The starting design was a 125-residue nanobody, modelled against a DUF2612 domain-containing protein from Enterobacteriaceae.

Target: MRILRSQVFRSALEQYPAQKDDIAAMLSFLSRIEIKTSSDLTALFPYASTDECGITQIGFAGSFAGGNLIFTGRFNYPGQFVIADDILPAKS

Starting nanobody: EVQLVESGGGLVQPGGSLRLSCAASGVTGEIIAMGWFRQAPGKGREFVATHTSTRSIDRTNYADSVKGRFTISRDNAGNSVYLQMNSLRAEDTAVYYCLFRISSSSSYYYVKFYWGQGTQVTVSS

Backbone model:
Amino acid sequence: MRILRSQVFRSALEQYPAQKDDIAAMLSFLSRIEIKTSSDLTALFPYASTDECGITQIGFAGSFAGGNLIFTGRFNYPGQFVIADDILPAKS
Amino acid sequence: EVQLVESGGGLVQPGGSLRLSCAASGVTGEIIAMGWFRQAPGKGREFVATHTSTRSIDRTNYADSVKGRFTISRDNAGNSVYLQMNSLRAEDTAVYYCLFRISSSSSYYYVKFYWGQGTQVTVSS
Repeated sequence: MRILRSQVFRSALEQYPAQKDDIAAMLSFLSRIEIKTSSDLTALFPYASTDECGITQIGFAGSFAGGNLIFTGRFNYPGQFVIADDILPAKS
Repeated sequence: EVQLVESGGGLVQPGGSLRLSCAASGVTGEIIAMGWFRQAPGKGREFVATHTSTRSIDRTNYADSVKGRFTISRDNAGNSVYLQMNSLRAEDTAVYYCLFRISSSSSYYYVKFYWGQGTQVTVSS
């Protein structure tokens, strides 16, 4: 799936260096998998949520990361792209 | 506790082959994906190969630099993933890390990434 605004990931690598390997893994998985439907998204990210504005949140974490991160974006399944909005620390 | 152990690295001549293995223990969730990343000295970890398997998805993906030379495979009975590396080149020299994506019942908000400790592959004449 094509990632629009992929600079969100580069900024996250600078801002959250303790999670750099998990950020690289998340970028790789999103960019390389084909997600044809919202059901496919849920199969890949079982706890992903999409709000009424169409913004999807996906939490990800590593075994030794400093904390969990949340990817936010807007998926376009027919176009096979996602618009990256942000990567943020998860709330405690 | 999930633990991943890589093996099979070593020194090999250009054009040679190696087979990497990674075994997972302590898995208490569903394994959604297995894969390999590599890290050359002074560089970040880069993608090599993944196998994603869910009820609706069964896919392999390779980095362009390894397509046709590397093959990922898995053994579901042992929670193991393998990387067959053929036609090795000097630029393949790196520490190879296995990666599992596991959904965790103890942290239902997240799919977690689990990394192995790495195994060194050196391609040198």

Numbering is sequential along each chain, not by an antibody scheme. The nanobody's framework residues Phe37, Arg45, Phe47 and Trp115 lay along the target helix spanning Asp21 to Arg32, while CDR2 reached the target's Glu34, Asp40, Ala43 and Leu44. From CDR3, Phe113 sat between that helix and the strand carrying Phe60, and Tyr110 rested on the strand and neighbouring loops.

All structures and outcomes here were computed, and none was confirmed by experiment. Each step applied swaps to the current lead, initially the starting design.

## Step 1: positions 103, 108 and 113

With p.Ser103Arg/p.Tyr108Arg/p.Phe113Leu, predicted affinity fell sharply, and no reliable pose emerged. Ser103 had lacked a steady partner, and Tyr108 had touched the target's Tyr47. Phe113 had been far more involved, contacting the target's Asp22, Ala25, Met26, Phe29 and Phe60. Leucine may have filled that site poorly, although the added positive charges could also have contributed.

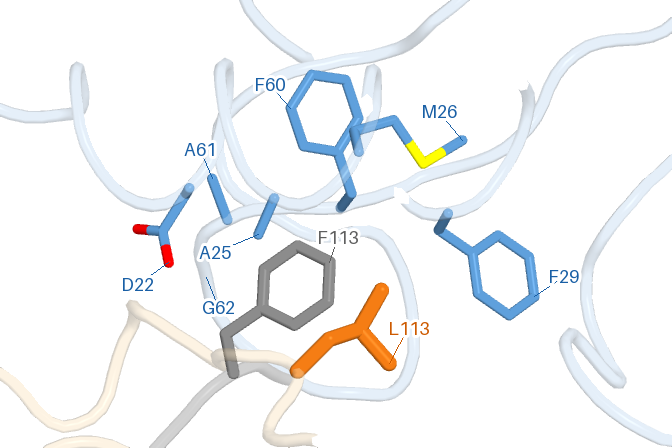
The p.Phe113Leu swap near target Met26, Phe29 and Phe60, with the old side chain gray, the new one orange and target residues blue. Dashes in these pictures mark polar contacts in a single prediction; the description keeps to bonds found in a majority of the models.

## Step 2: positions 57, 109 and 113

The combination p.Ile57Trp/p.Tyr109His/p.Phe113Leu was strongly disfavored by the calculation and could not be placed with confidence. Ile57 had lain against the target's Asp40 and Leu44, whereas Tyr109 only grazed the surface. Suspicion fell on the recurring loss of Phe113, though tryptophan's bulk was another possible cause.

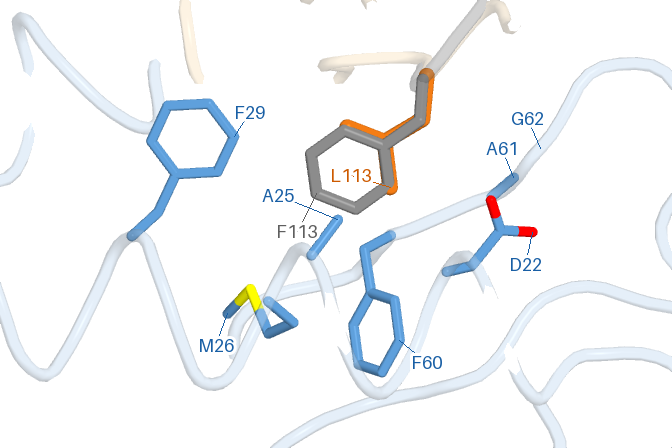
The p.Phe113Leu swap, overlaid on the earlier pose, near target Ala25, Met26 and Phe60.

## Step 3: positions 50 and 114

Predicted binding was reduced by p.Thr50Tyr/p.Tyr114Gln, and the pose became uncertain. Thr50 had met the target's Phe29, and Tyr114 its Ser63. A large ring at position 50 may have crowded Phe29, but the swaps could not be separated.

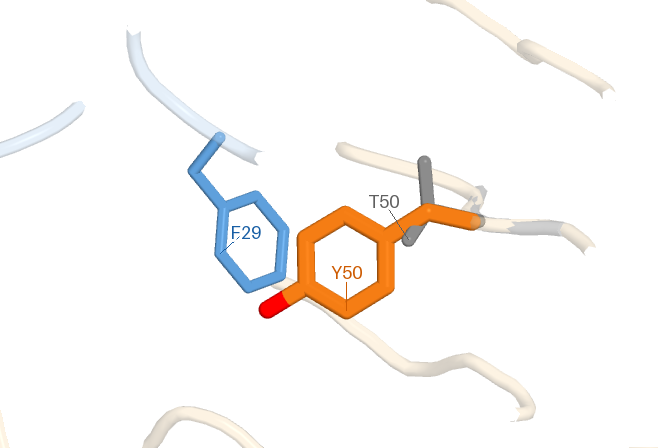
The p.Thr50Tyr swap, overlaid on the earlier pose, beside target Phe29.

## Step 4: positions 54, 57 and 108

After p.Thr54Phe/p.Ile57Phe/p.Tyr108Gln, predicted binding was essentially unchanged. The new CDR2 rings kept the old target partners, Ala43 for position 54 and Asp40 and Leu44 for position 57. Gln108 let go of the target's Tyr47, and the salt bridge from Arg59 to its Glu34 disappeared, as did contacts with its Ser63. These interactions appeared dispensable, unless the larger rings compensated.

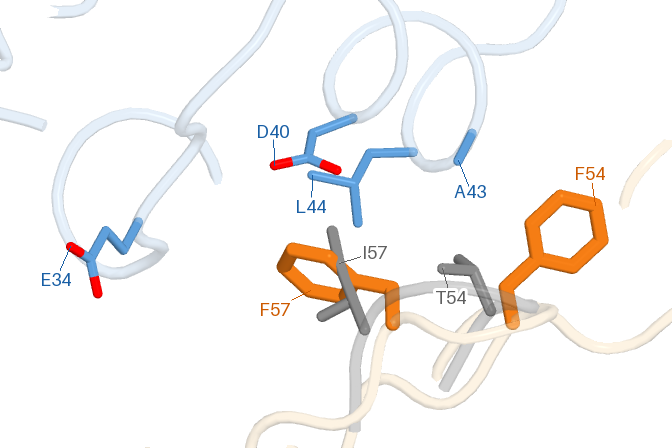
The p.Thr54Phe/p.Ile57Phe swaps near target Asp40, Ala43 and Leu44.

## Step 5: positions 32 and 113

The variant p.Ile32Pro/p.Phe113Val was far inferior by the score and had no dependable pose. Ile32 had touched the target's Pro46, and proline could have distorted CDR1. Valine, shorter even than leucine, probably could not span the space Phe113 had occupied.

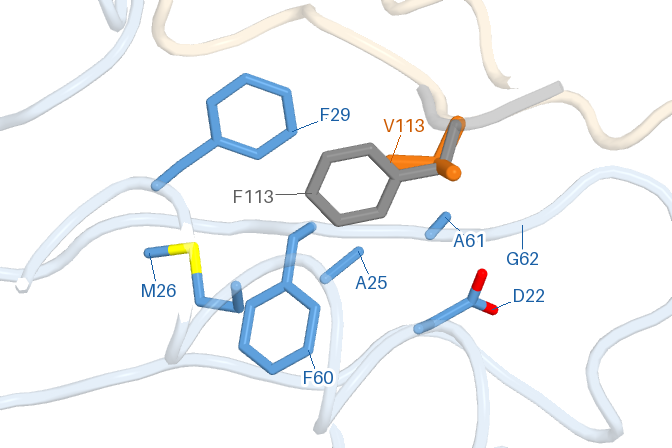
The p.Phe113Val swap, overlaid on the earlier pose, near target Met26, Phe29 and Phe60.

## Step 6: positions 56, 104 and 110

Under p.Ser56Gly/p.Ser104Tyr/p.Tyr110Phe, predicted affinity fell steeply, leaving the placement unresolved. Glycine removed the hydroxyl of Ser56, which had hydrogen-bonded to the target's Asp40, and position 104 gained bulk beside its Tyr47. Tyr110, previously against the target's Gly59, Phe60, Asn68 and Ala90, also lost its hydroxyl. Any of these might have mattered.

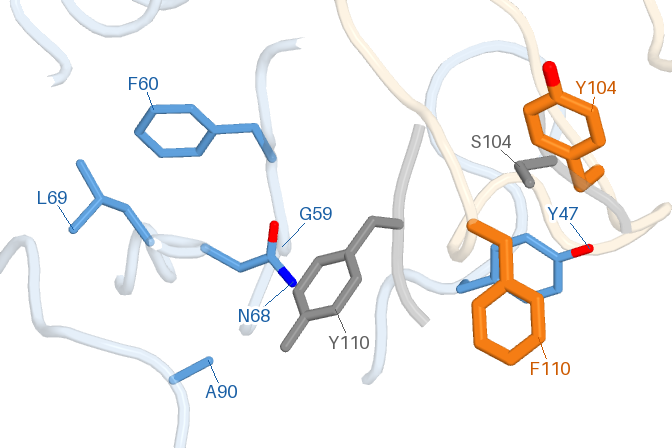
The p.Ser104Tyr/p.Tyr110Phe swaps, overlaid on the earlier pose, near target Tyr47, Phe60 and Asn68.

## Step 7: positions 54, 104 and 113

The calculation heavily disfavored p.Thr54Ala/p.Ser104Asp/p.Phe113Leu and found no convincing pose. Thr54 had touched only the target's Ala43, and Ser104 had merely brushed its Tyr47. Leu113 had now accompanied a large loss in three different combinations, making it the likeliest cause.

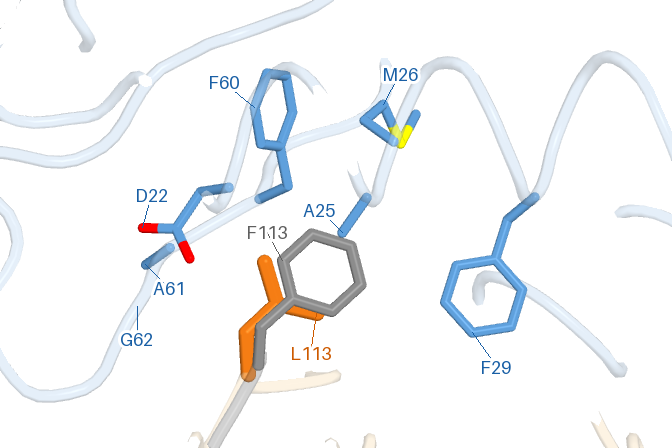
The p.Phe113Leu swap, overlaid on the earlier pose, near target Asp22, Met26 and Phe60.

## Step 8: positions 108, 109 and 111

The swaps p.Tyr108Leu/p.Tyr109Ser/p.Val111His left predicted binding about level. Leu108 lost the target's Tyr47 and Ser109 stayed marginal, while His111 extended valine's contact with the target's Pro46 to Phe45 and Tyr47. Ile32 reached the target's Leu44 and Ser104 gained a backbone hydrogen bond to Tyr47, but Phe113 lost its bonds to the target's Ala61 and Ser63. Gains and losses may have cancelled, and the lead stood.

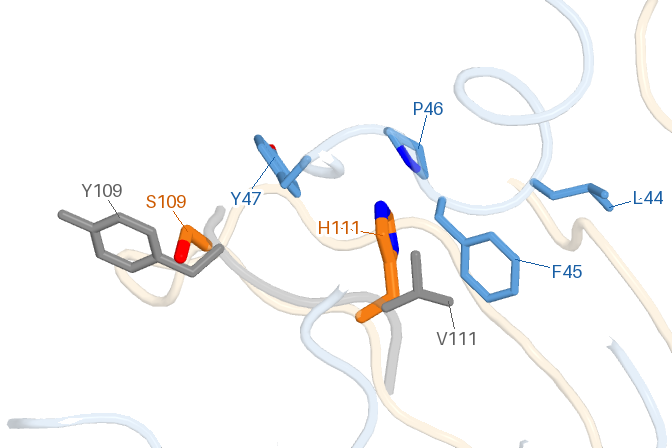
The p.Tyr109Ser/p.Val111His swaps near target Phe45, Pro46 and Tyr47.

## Step 9: positions 56, 99 and 110

Predicted binding was greatly reduced with p.Ser56Asn/p.Leu99Ser/p.Tyr110Phe, and no trustworthy pose remained. Serine shortened a hydrophobic side chain that had lain on the target's Phe29. As in step 6, Ser56 and Tyr110 were replaced together, suggesting that at least one was important.

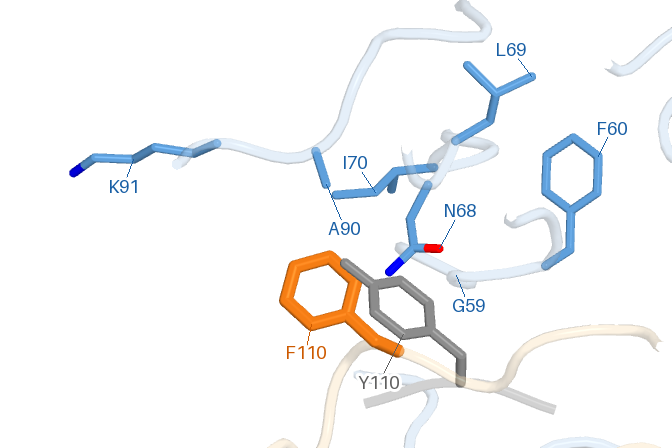
The p.Tyr110Phe swap near target Gly59, Phe60, Asn68 and Ala90.

## Step 10: positions 101 and 111

With p.Arg101Val/p.Val111Thr, predicted affinity rose, and this variant became the current lead. Arg101 had contacted the target's Phe29 and Phe45 and hydrogen-bonded to its Leu44 backbone; valine had no steady partner. Position 111 moved from the target's Pro46 to Phe45 and formed backbone hydrogen bonds with its Gly59 and Ala61. Ile32 shifted from the target's Pro46 to Leu44, Ser103 took up Pro46, and Ser104 bonded to Tyr47. Removing the long arginine may have let CDR3 settle against the strand, although neither swap was tested alone.

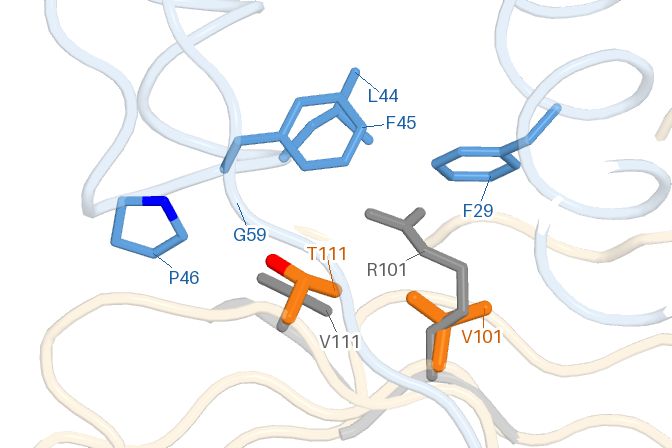
The p.Arg101Val/p.Val111Thr swaps near target Phe29, Phe45, Pro46 and Gly59.

## Step 11: positions 110 and 113

Against the new lead, p.Tyr110His/p.Phe113His was markedly inferior by the score, with an indeterminate pose. Tyr110 had still covered the target's Gly59, Phe60, Asn68 and Ala90, and Phe113 its Asp22, Ala25 and Met26. Smaller, more polar rings probably suited these largely nonpolar sites less well.

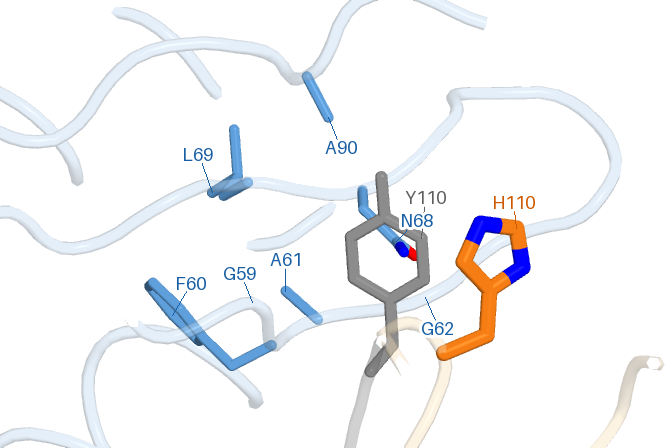
The p.Tyr110His swap near target Gly59, Phe60 and Asn68.

## Step 12: positions 103 and 113

Predicted affinity fell a long way with p.Ser103Asp/p.Phe113Tyr, and the pose was no longer credible. Aspartate introduced charge where Ser103 had touched the target's Pro46. Tyrosine added only a hydroxyl at position 113, but the site beside the target's Ala25 and Met26 may have had no room for it.

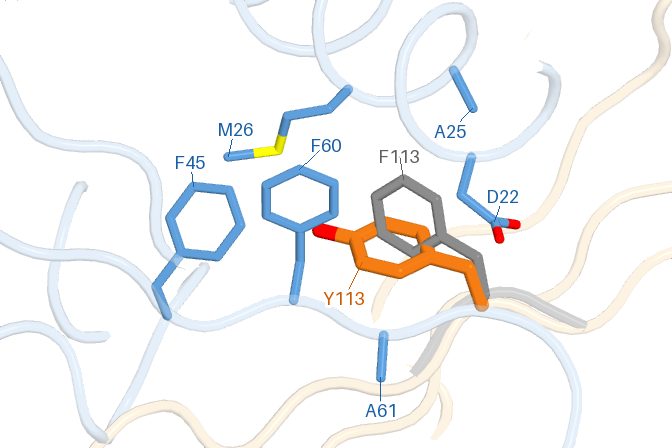
The p.Phe113Tyr swap, overlaid on the earlier pose, near target Ala25, Met26 and Phe60.

## Step 13: positions 56, 103 and 113

The set p.Ser56Asn/p.Ser103Gln/p.Phe113Tyr was strongly disfavored by the calculation, again without a secure placement. Since glutamine is neutral, charge at position 103 could not explain both this loss and the previous one. Tyr113 was the shared suspect, though a larger residue beside the target's Pro46, or a disturbed bond from position 56 to its Asp40, remained plausible.

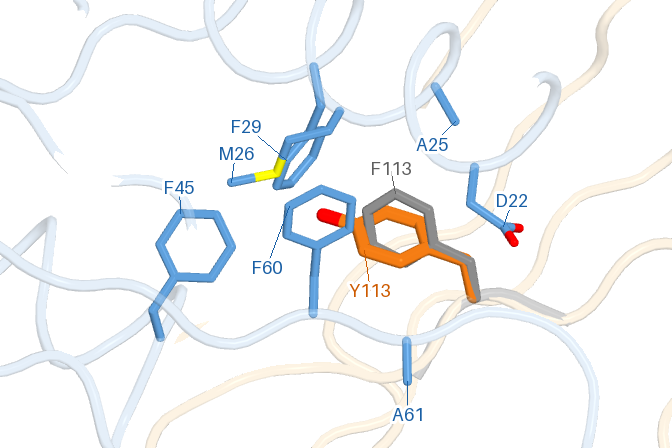
The p.Phe113Tyr swap, overlaid on the earlier pose, near target Met26, Phe45 and Phe60.

## Step 14: positions 33 and 99

Following p.Ala33Leu/p.Leu99Gln, predicted binding was severely reduced. Leu33 still met the target's Phe29, and Gln99, like leucine, only skimmed its Ala25. However, Phe37 lost the target's Ala25, and Arg45 lost its packing and salt bridge with the target's Asp21. Extra bulk at position 33 or polarity at 99 may have displaced the framework from the helix.

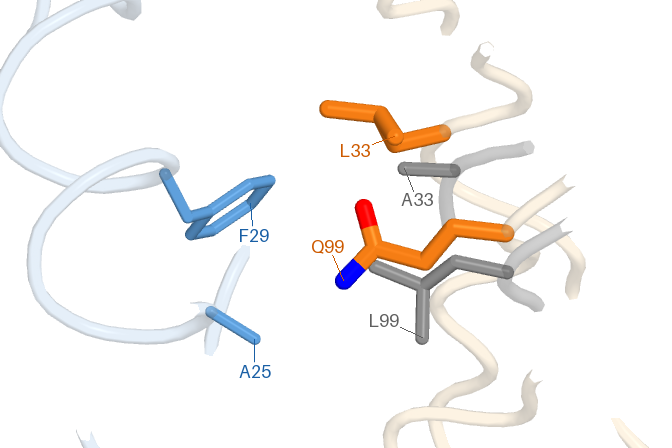
The p.Ala33Leu/p.Leu99Gln swaps near target Ala25 and Phe29.

## Step 15: positions 54, 106 and 111

Predicted binding was improved by p.Thr54Val/p.Ser106Asp/p.Thr111Ile, which became the current lead. Val54 kept the target's Ala43 and added Leu44, while Ile111 retained threonine's contact with Phe45 and its backbone bonds. Position 106 remained without a steady partner, and the framework's Asn61 gained a hydrogen bond to the target's Arg32 backbone. Replacing threonines with nonpolar side chains plausibly suited the hydrophobic Leu44 and Phe45, though no single swap could be credited.

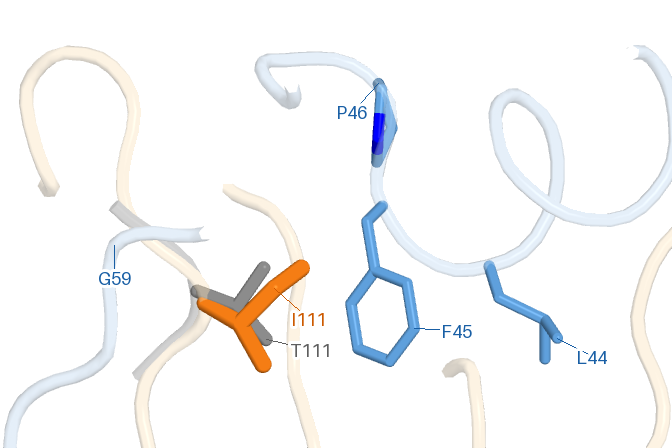
The p.Thr111Ile swap near target Leu44, Phe45, Pro46 and Gly59.

## Step 16: positions 111 and 112

The pair p.Ile111Val/p.Lys112Gln was inferior by the score. Val111 kept the target's Phe45 and the backbone bonds to Gly59 and Ala61, and even added Phe60. Gln112, however, barely reached the target's Ala61, on which lysine had rested, and Val54 lost the target's Leu44. These losses may have outweighed the gain, but the contacts did not reveal which swap was responsible.

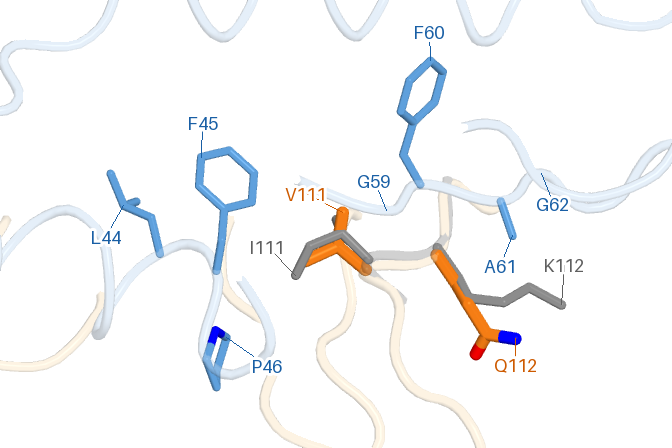
The p.Ile111Val/p.Lys112Gln swaps near target Phe45, Phe60 and Ala61.

## The resulting design

The best design came from step 15 and differed from the start by p.Thr54Val/p.Arg101Val/p.Ser106Asp/p.Val111Ile. It was far superior to the start by the score, with a moderately confident predicted interface.

Final nanobody: EVQLVESGGGLVQPGGSLRLSCAASGVTGEIIAMGWFRQAPGKGREFVATHTSVRSIDRTNYADSVKGRFTISRDNAGNSVYLQMNSLRAEDTAVYYCLFVISSSDSYYYIKFYWGQGTQVTVSS

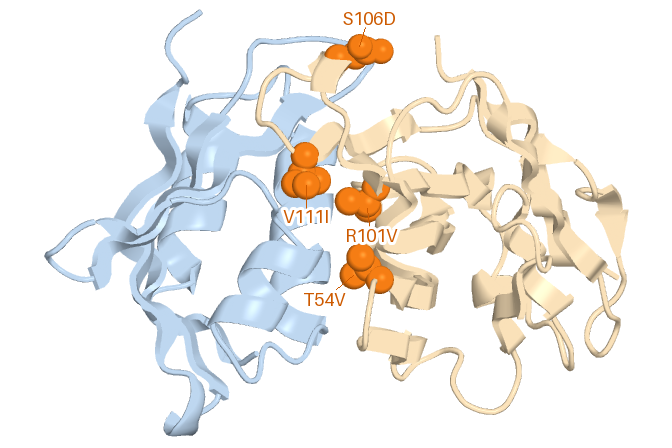
The final complex, with the target pale blue, the nanobody pale orange and side chains differing from the start as orange spheres.

The predictions favored a nanobody with Phe113 between the target's Ala25, Met26 and Phe60, Tyr110 over its Gly59 and Asn68, and the CDR3 backbone paired with its Gly59 and Ala61. They also favored a short side chain at 101, isoleucine at 111 against the target's Phe45, and valine at 54 against its Ala43 and Leu44. The best design kept Lys112, and held the target helix with aromatic Phe37, Phe47 and Trp115 and the salt bridge from Arg45 to the target's Asp21. Positions 57, 108 and 109 tolerated some change.

Every variant replacing Phe113, Tyr110, Ser56 or Leu99 was strongly disfavored, even when the swap was conservative, and variants enlarging Ala33, Thr50 or Ser103 also lost ground. Because swaps always came in combination, these are inferred cautions, of which the best supported is to preserve Phe113.